Side-chain preferences of a minibinder against a DUF177 domain-containing protein

The starting design is a 63-residue minibinder with a helix and four strands, and it has no reliably predicted position on its target, a DUF177 domain-containing protein from Chlamydiia.

Target sequence, possibly a single domain of the protein: MSRSGWFWQTLASLGKLGLLFYWIKINSLSRILRMNEAFKIYVEQLRDGHAEAIVEKLGPEFLDIHEKELSFVDPVVVEGEAYLAENDLVLHFDIQTFATLPCVICNEAVKTPIKLENFYHTVPAEEIKSGIYNFQEMLRENILLTAPFFAECNNGQCPHRGELNKFFRDSDSPDGNSEDEGYRPFAHL

Starting binder sequence: GLIIIIVFNKKGEIIEEEYIEVEITREAVTRYKNESRKKYPNHDLIIERTKEGNVIIILVEKQ

This is the structural model for those sequences.
């Protein structure tokens, strides 16, 4: 019952600099352990028929990207539930994050929203031999499948696009239409 | 699908035109974009995706 006394005695003996270093170390380790637990569903806890709420804000490091231009630097927000339906574990999630890609015209970083709404994933309970289902890889794979092929800044209206479109419009456009925004002379190919 | 690459000089003349039949993936688009930038470092680049799922890469020589 009195283990809290040991903890405070240890902290008091470290001094101010030692306490700062100790807090930094504790917070880093705690964050890693909490993140690892965030991906786990304990199936036996669902057998009484209730749904487990899942509400997580995850660092993007688990996405483990090996592409030259695609990166993720924003949190992955997961909100939903896990439950058993007959002999299946069901995950029902809303997933939101941002993919970061360079603009294909000017190379500026562009954040593109990634949203998976009302996402369902089902696993036969018999395949969960340990009683613990880890959804980390499933989450990673589905986010990567949703990431765009390329991005353009300013909602598809990169400032440099107008200059390039003017080049083509001046050489090929007899009709006198002066709308520069949204002009995409090659989109129909 | 097709990745279409068209290169223009300063006068608006086409100096290269290439049609590449390939499965359109993020890896393929990135590869041809980067190869085009490497081959034509003094050109501006535009990429668009057509309604039929093709990708066109346009390079225009800088003024």

Every structure and binding outcome here is a prediction drawn from a modelled interface, not a measurement. All mutations are in the binder, and each trial is built on and compared with the working design, the best one up to that point.

1. The Glu27Pro, Ile46Thr and Arg49Gln variant is predicted to bind far more avidly than the start and becomes the working design. The binder now takes a defined position. On its third strand, Thr46 rests against target Ile105 and Leu164 and hydrogen-bonds to Arg161, while Gln49 lies against target Phe149 and Phe150. Pro27, in the binder's helix, grazes target Glu67. Threonine's methyl and hydroxyl groups plausibly suit its mixed surroundings, but no single mutation can be credited.

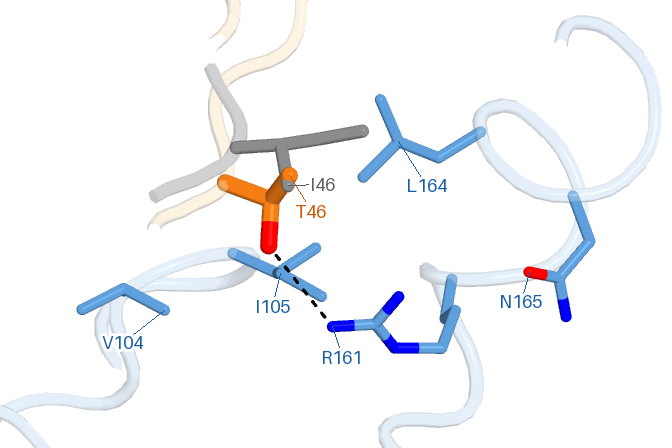
Ile46Thr near target Ile105, Arg161 and Leu164, with the old side chain gray, the new one orange and target residues blue. In every panel, a dashed line is a polar contact in that particular model; some don't hold up in repeat predictions, and the text doesn't count them.

2. After Arg31Asp, predicted binding improves. The arginine at this helix position has no lasting partner on the target, whereas aspartate forms a salt bridge with target Lys68. Reversing the charge probably turns an unfavorable neighbor of that lysine into an attractive one. The mutation is carried forward.

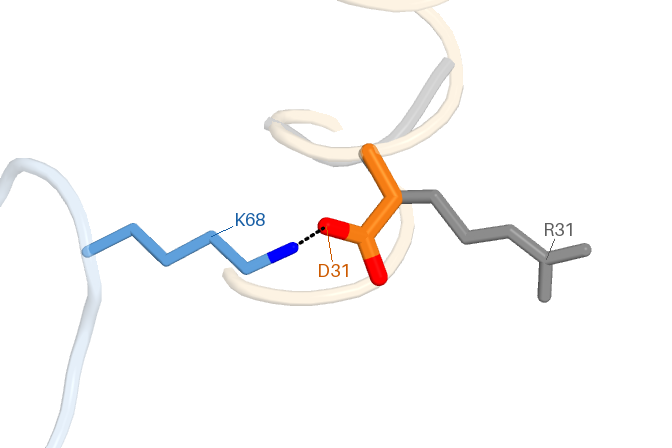
Arg31Asp beside target Lys68.

3. With Arg26Leu in place, the binder is expected to fall far short of the working design. In the helix, Arg26 lies against target Glu67, Leu70 and Phe149, forms a salt bridge with Glu67, and hydrogen-bonds to the target backbone at Leu144, Ala147 and Pro148. Leucine cannot make those polar interactions and may fit too poorly to compensate. The variant has no dependable placement and is set aside.

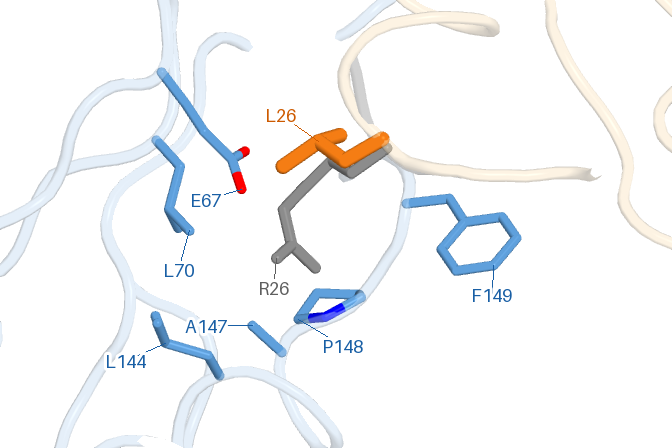
Arg26Leu laid onto the earlier design's pose, among target Glu67, Leu70, Leu144, Ala147, Pro148 and Phe149.

4. The Leu45Pro variant is predicted to bind less avidly than the working design. Both residues only skim the target around Val104 and Ile105. Elsewhere, binder Asn34, Arg37 and Thr46 lose their hydrogen bonds to the target, although binder Arg26, Val29 and Thr30 gain contacts. Proline lacks a backbone amide hydrogen and may distort the third strand, shifting the wider interface. Leu45 stays.

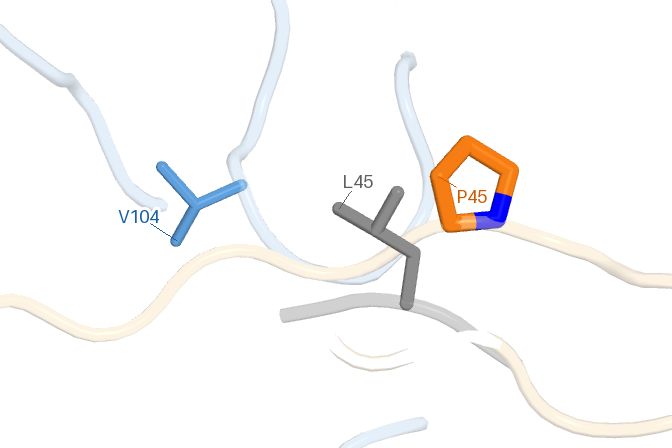
Leu45Pro next to target Val104.

5. Modelled binding deteriorates after Glu48Asp and Lys51Arg. On the third strand, Glu48 rests against target Arg184 and Phe186 and hydrogen-bonds to the backbone of Phe186 and Ala187; Asp48 trades these for a salt bridge with Arg184. Binder loop residue 51 merely moves its faint contact from target Ala187 to Leu189. The lost hydrogen bonds may matter, but the two effects cannot be separated, and neither mutation is kept.

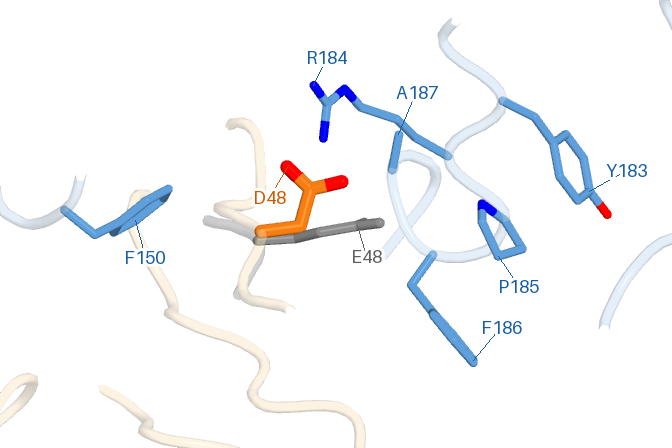
Glu48Asp with target Arg184, Phe186 and Ala187.

6. Carrying Lys33Arg, Leu45Tyr and Thr50Met, the binder is predicted to underperform the working design by a wide margin. Beforehand, helix residue Lys33 forms a salt bridge with target Glu69, and on the third strand Leu45 brushes target Val104, Ile105 and Leu164 while Thr50 meets target Leu189. All three replacements are larger, so crowding is conceivable, but the variant cannot be placed reliably enough to tell. All are discarded.

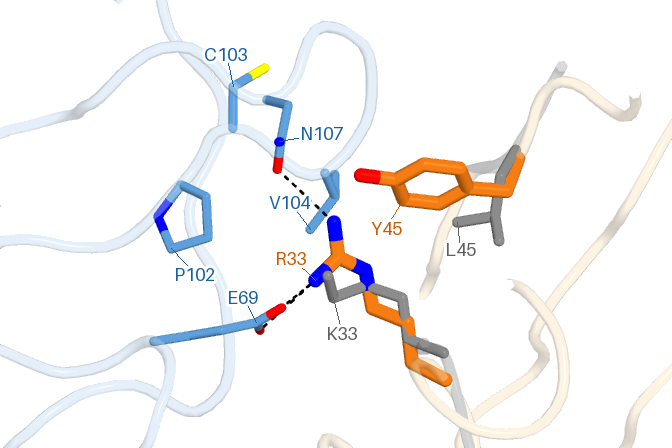
Leu45Tyr and Lys33Arg with target Glu69, Val104 and Asn107.

7. The Ile24Ala, Ile56Gly and Ile58Phe variant is expected to bind less tightly than the working design. Loop residue 24 now only grazes target Phe149. On the fourth strand, Gly56 gives up most of isoleucine's contact with target Phe186 and Leu189, while Phe58 keeps target Phe168 and Phe186 as partners. Binder Ile4 and Thr50 gain packing, but binder Phe8 and Thr46 lose some. Thinner coverage of hydrophobic surface is a plausible cause, and the set is dropped.

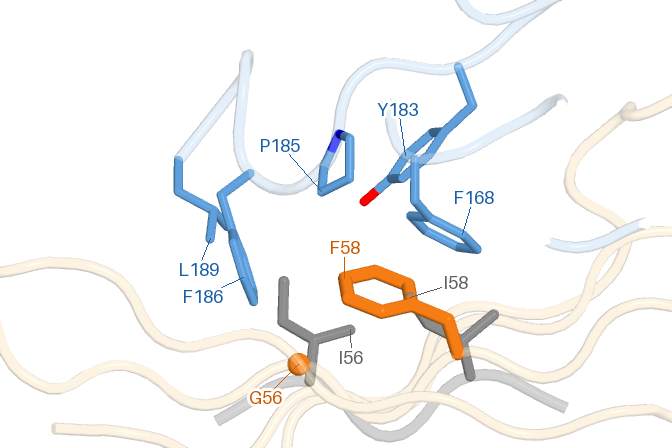
Ile58Phe and Ile56Gly near target Phe168, Phe186 and Leu189.

8. Computed binding remains comparable after Glu52Lys. In this loop, lysine settles against target Leu189, which glutamate hardly reaches. Binder Ile4 and Thr50 also gain packing, and binder Lys51 forms a backbone hydrogen bond with target Ala187. The added contacts bring no evident advantage, and the working design retains Glu52.

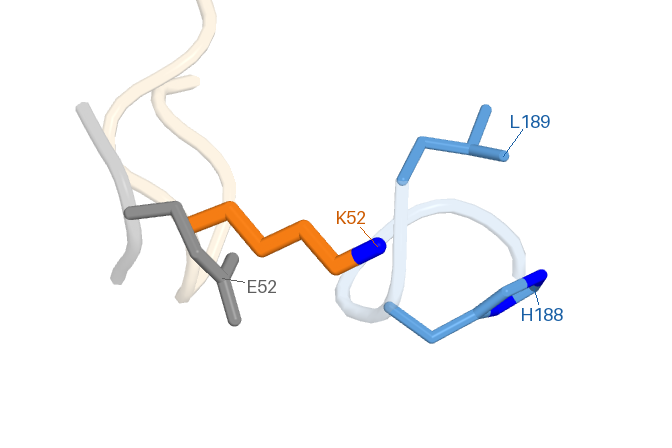
Glu52Lys beside target His188 and Leu189.

9. With Arg37Lys, Leu45Ile and Gln49Gly, the binder is predicted to bind far more weakly than the working design. Originally, helix residue Arg37 hydrogen-bonds to the backbone of target Val104, Leu45 makes only glancing contacts, and Gln49 covers target Phe149 and Phe150. The variant finds no well-defined position. Lysine's shorter reach or glycine's missing side chain could contribute, though the cause is unresolved. None of the mutations is retained.

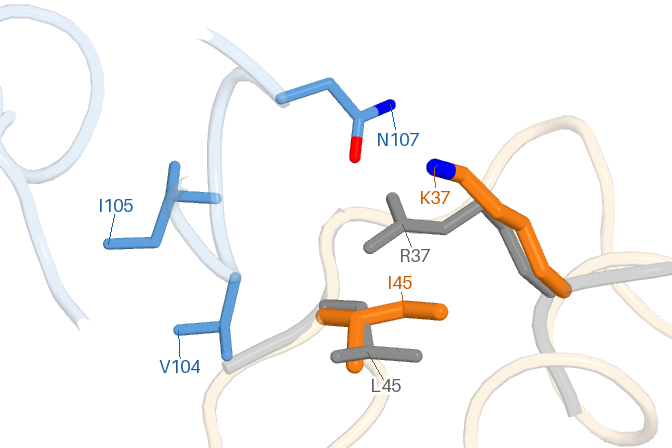
Arg37Lys and Leu45Ile laid onto the earlier design's pose, near target Val104, Ile105 and Asn107.

10. The Asp44Trp and Ile56Val variant is predicted to bind more avidly than the working design and replaces it. On the third strand, Asp44 scarcely reaches target Glu163 and Leu164, whereas Trp44 spreads across both, along with target Ile105 and His160. Val56 keeps target Leu189 but loses Phe186, and binder Phe8 loses target Phe167. Tryptophan adds a broad ring and removes a negative charge near a glutamate, a reasonable explanation, although it is not tested apart from Val56.

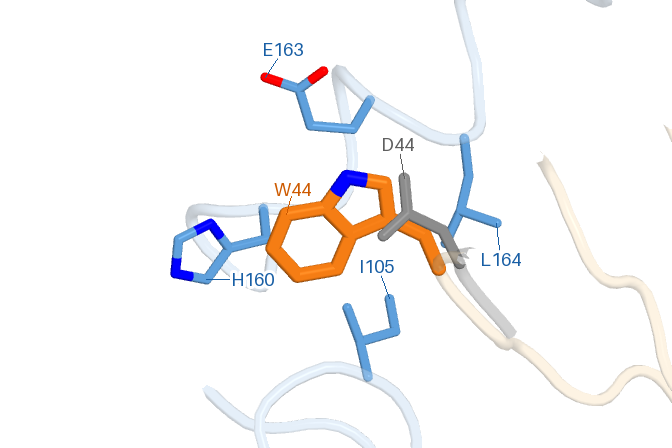
Asp44Trp among target Ile105, His160, Glu163 and Leu164.

11. After Tyr19Ile, predicted binding is essentially unchanged. Neither side chain at this second-strand position holds a persistent contact with the target, which probably explains the indifference. Tyr19 remains.

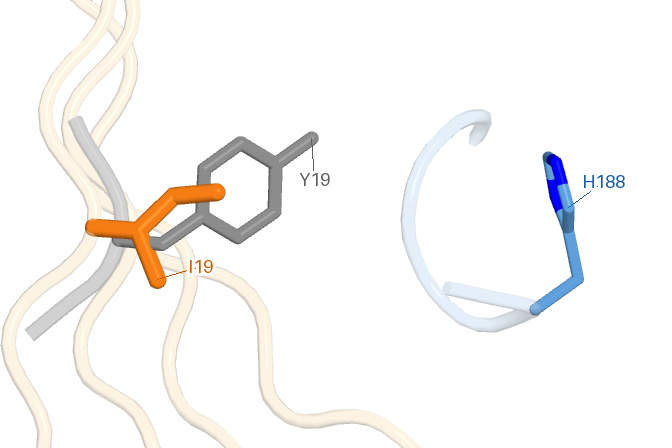
Tyr19Ile with target His188.

12. With Arg26Ile in place, the binder is expected to match the working design. The salt bridge to target Glu67 and the hydrogen bonds to the target backbone disappear, but isoleucine nestles against target Leu70, Ala147, Pro148 and Phe149. Nonpolar packing can apparently stand in for the polar network. The contrast with leucine in trial 3 may reflect side-chain shape or the presence of binder Trp44 and Val56. Arg26 is kept.

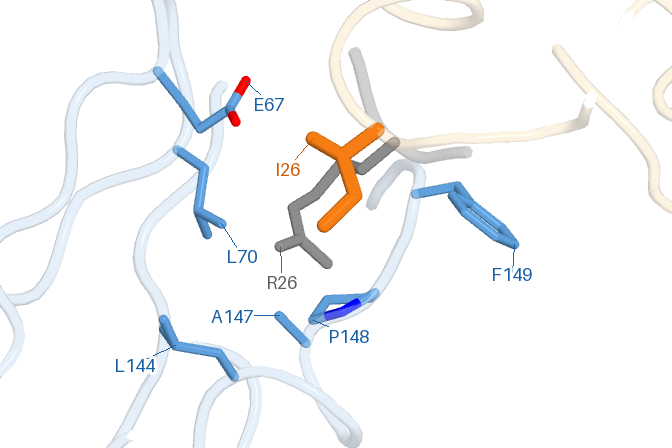
Arg26Ile among target Glu67, Leu70, Ala147, Pro148 and Phe149.

13. The Asn34Ile variant is predicted to bind about as well as the working design. This helix position exchanges a hydrogen bond to target Glu69 for packing against target Lys68, whose side chain offers a nonpolar stretch. The two interactions seem to be of similar worth, and Asn34 stays.

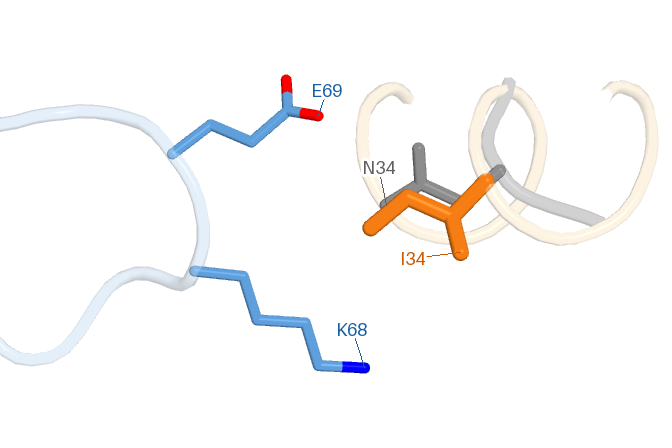
Asn34Ile beside target Lys68 and Glu69.

14. Modelled binding deteriorates sharply after Arg26Pro, Pro27Ala and Glu48Asp. Of arginine's partners, Pro26 retains only target Phe149, while Ala27 grazes target Glu67 as before. Glu48 now only brushes target Phe150 in the working design, and Asp48 gains a salt bridge with target Arg184 and hydrogen bonds to the backbone of Phe186 and Ala187. Binder Lys51 also gains a backbone hydrogen bond. The losses at position 26 may outweigh these gains, though no mutation is isolated. The set is rejected.

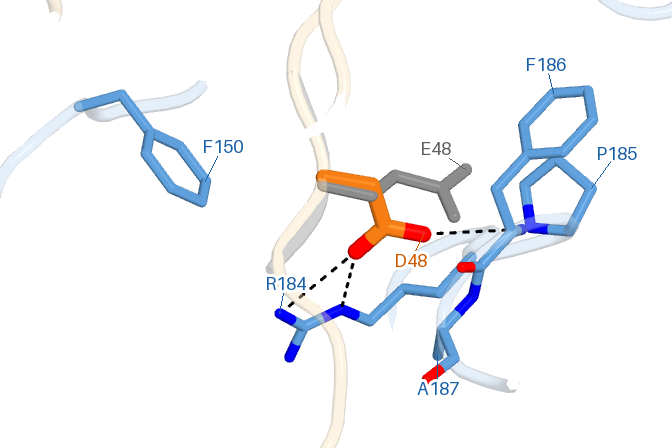
Glu48Asp near target Phe150, Arg184, Phe186 and Ala187.

15. With Arg26Lys and Leu45Lys, the binder is predicted to underperform the working design severely, and its placement becomes uncertain. Lys26 keeps the positive charge but lacks the branched head that helps arginine engage target Glu67 and the backbone together. Lys45 brings a charge to a position bordering target Val104, Ile105 and Leu164, all nonpolar. Either could be responsible, and neither is adopted.

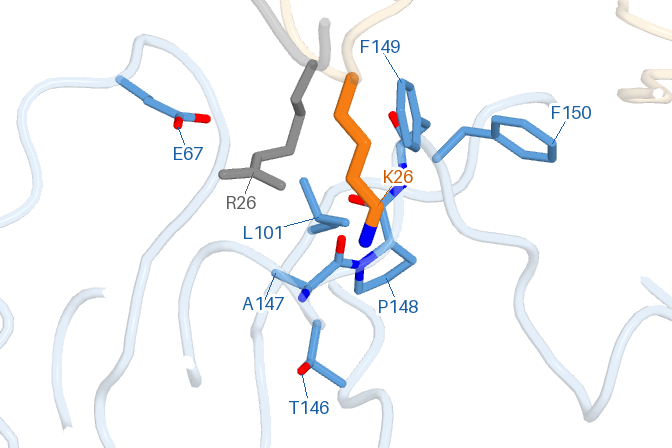
Arg26Lys laid onto the earlier design's pose, near target Glu67, Ala147, Pro148 and Phe149.

The best design overall is that of trial 10, carrying Glu27Pro, Arg31Asp, Asp44Trp, Ile46Thr, Arg49Gln and Ile56Val. Its interface is modelled with confidence, and it is predicted to bind far better than the start.

Final binder sequence: GLIIIIVFNKKGEIIEEEYIEVEITRPAVTDYKNESRKKYPNHWLTIEQTKEGNVVIILVEKQ

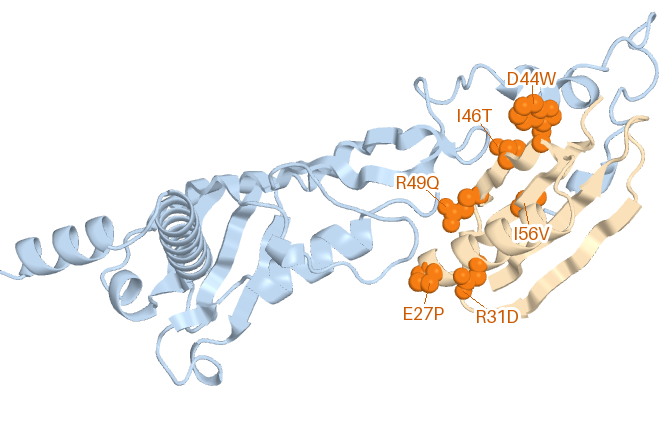
The whole final complex, with the target pale blue, the binder pale orange and the side chains that differ from the start as orange spheres.

The predictions favor a binder whose helix complements the target's charged Glu67, Lys68 and Glu69 loop. An acidic residue at binder position 31 is the one gain traceable to a single mutation. Binder Lys33 and Asn34 engage target Glu69, although isoleucine serves equally at 34, and binder Arg37 reaches the backbone of target Val104. Position 26 appears to need extensive contact around target Phe149, through either arginine's polar network or isoleucine's packing.

Along the binder's strands, the predictions favor covering hydrophobic surface. A large aromatic at 44 and a small hydroxyl-bearing residue at 46 suit the patch around target Ile105 and Leu164, though both are supported only in combination with other mutations. Binder Ile47 and Gln49 cover target Phe150, while nonpolar residues at 6, 8, 56 and 60 meet target Phe167, Phe168, Phe186 and Leu189. Leucine at 26 and proline at 45 are each disfavored on their own. Combined mutations also counsel caution with proline or lysine at 26, other replacements for Leu45, aspartate at 48, and cutting back the side chains at 24, 49 or 56.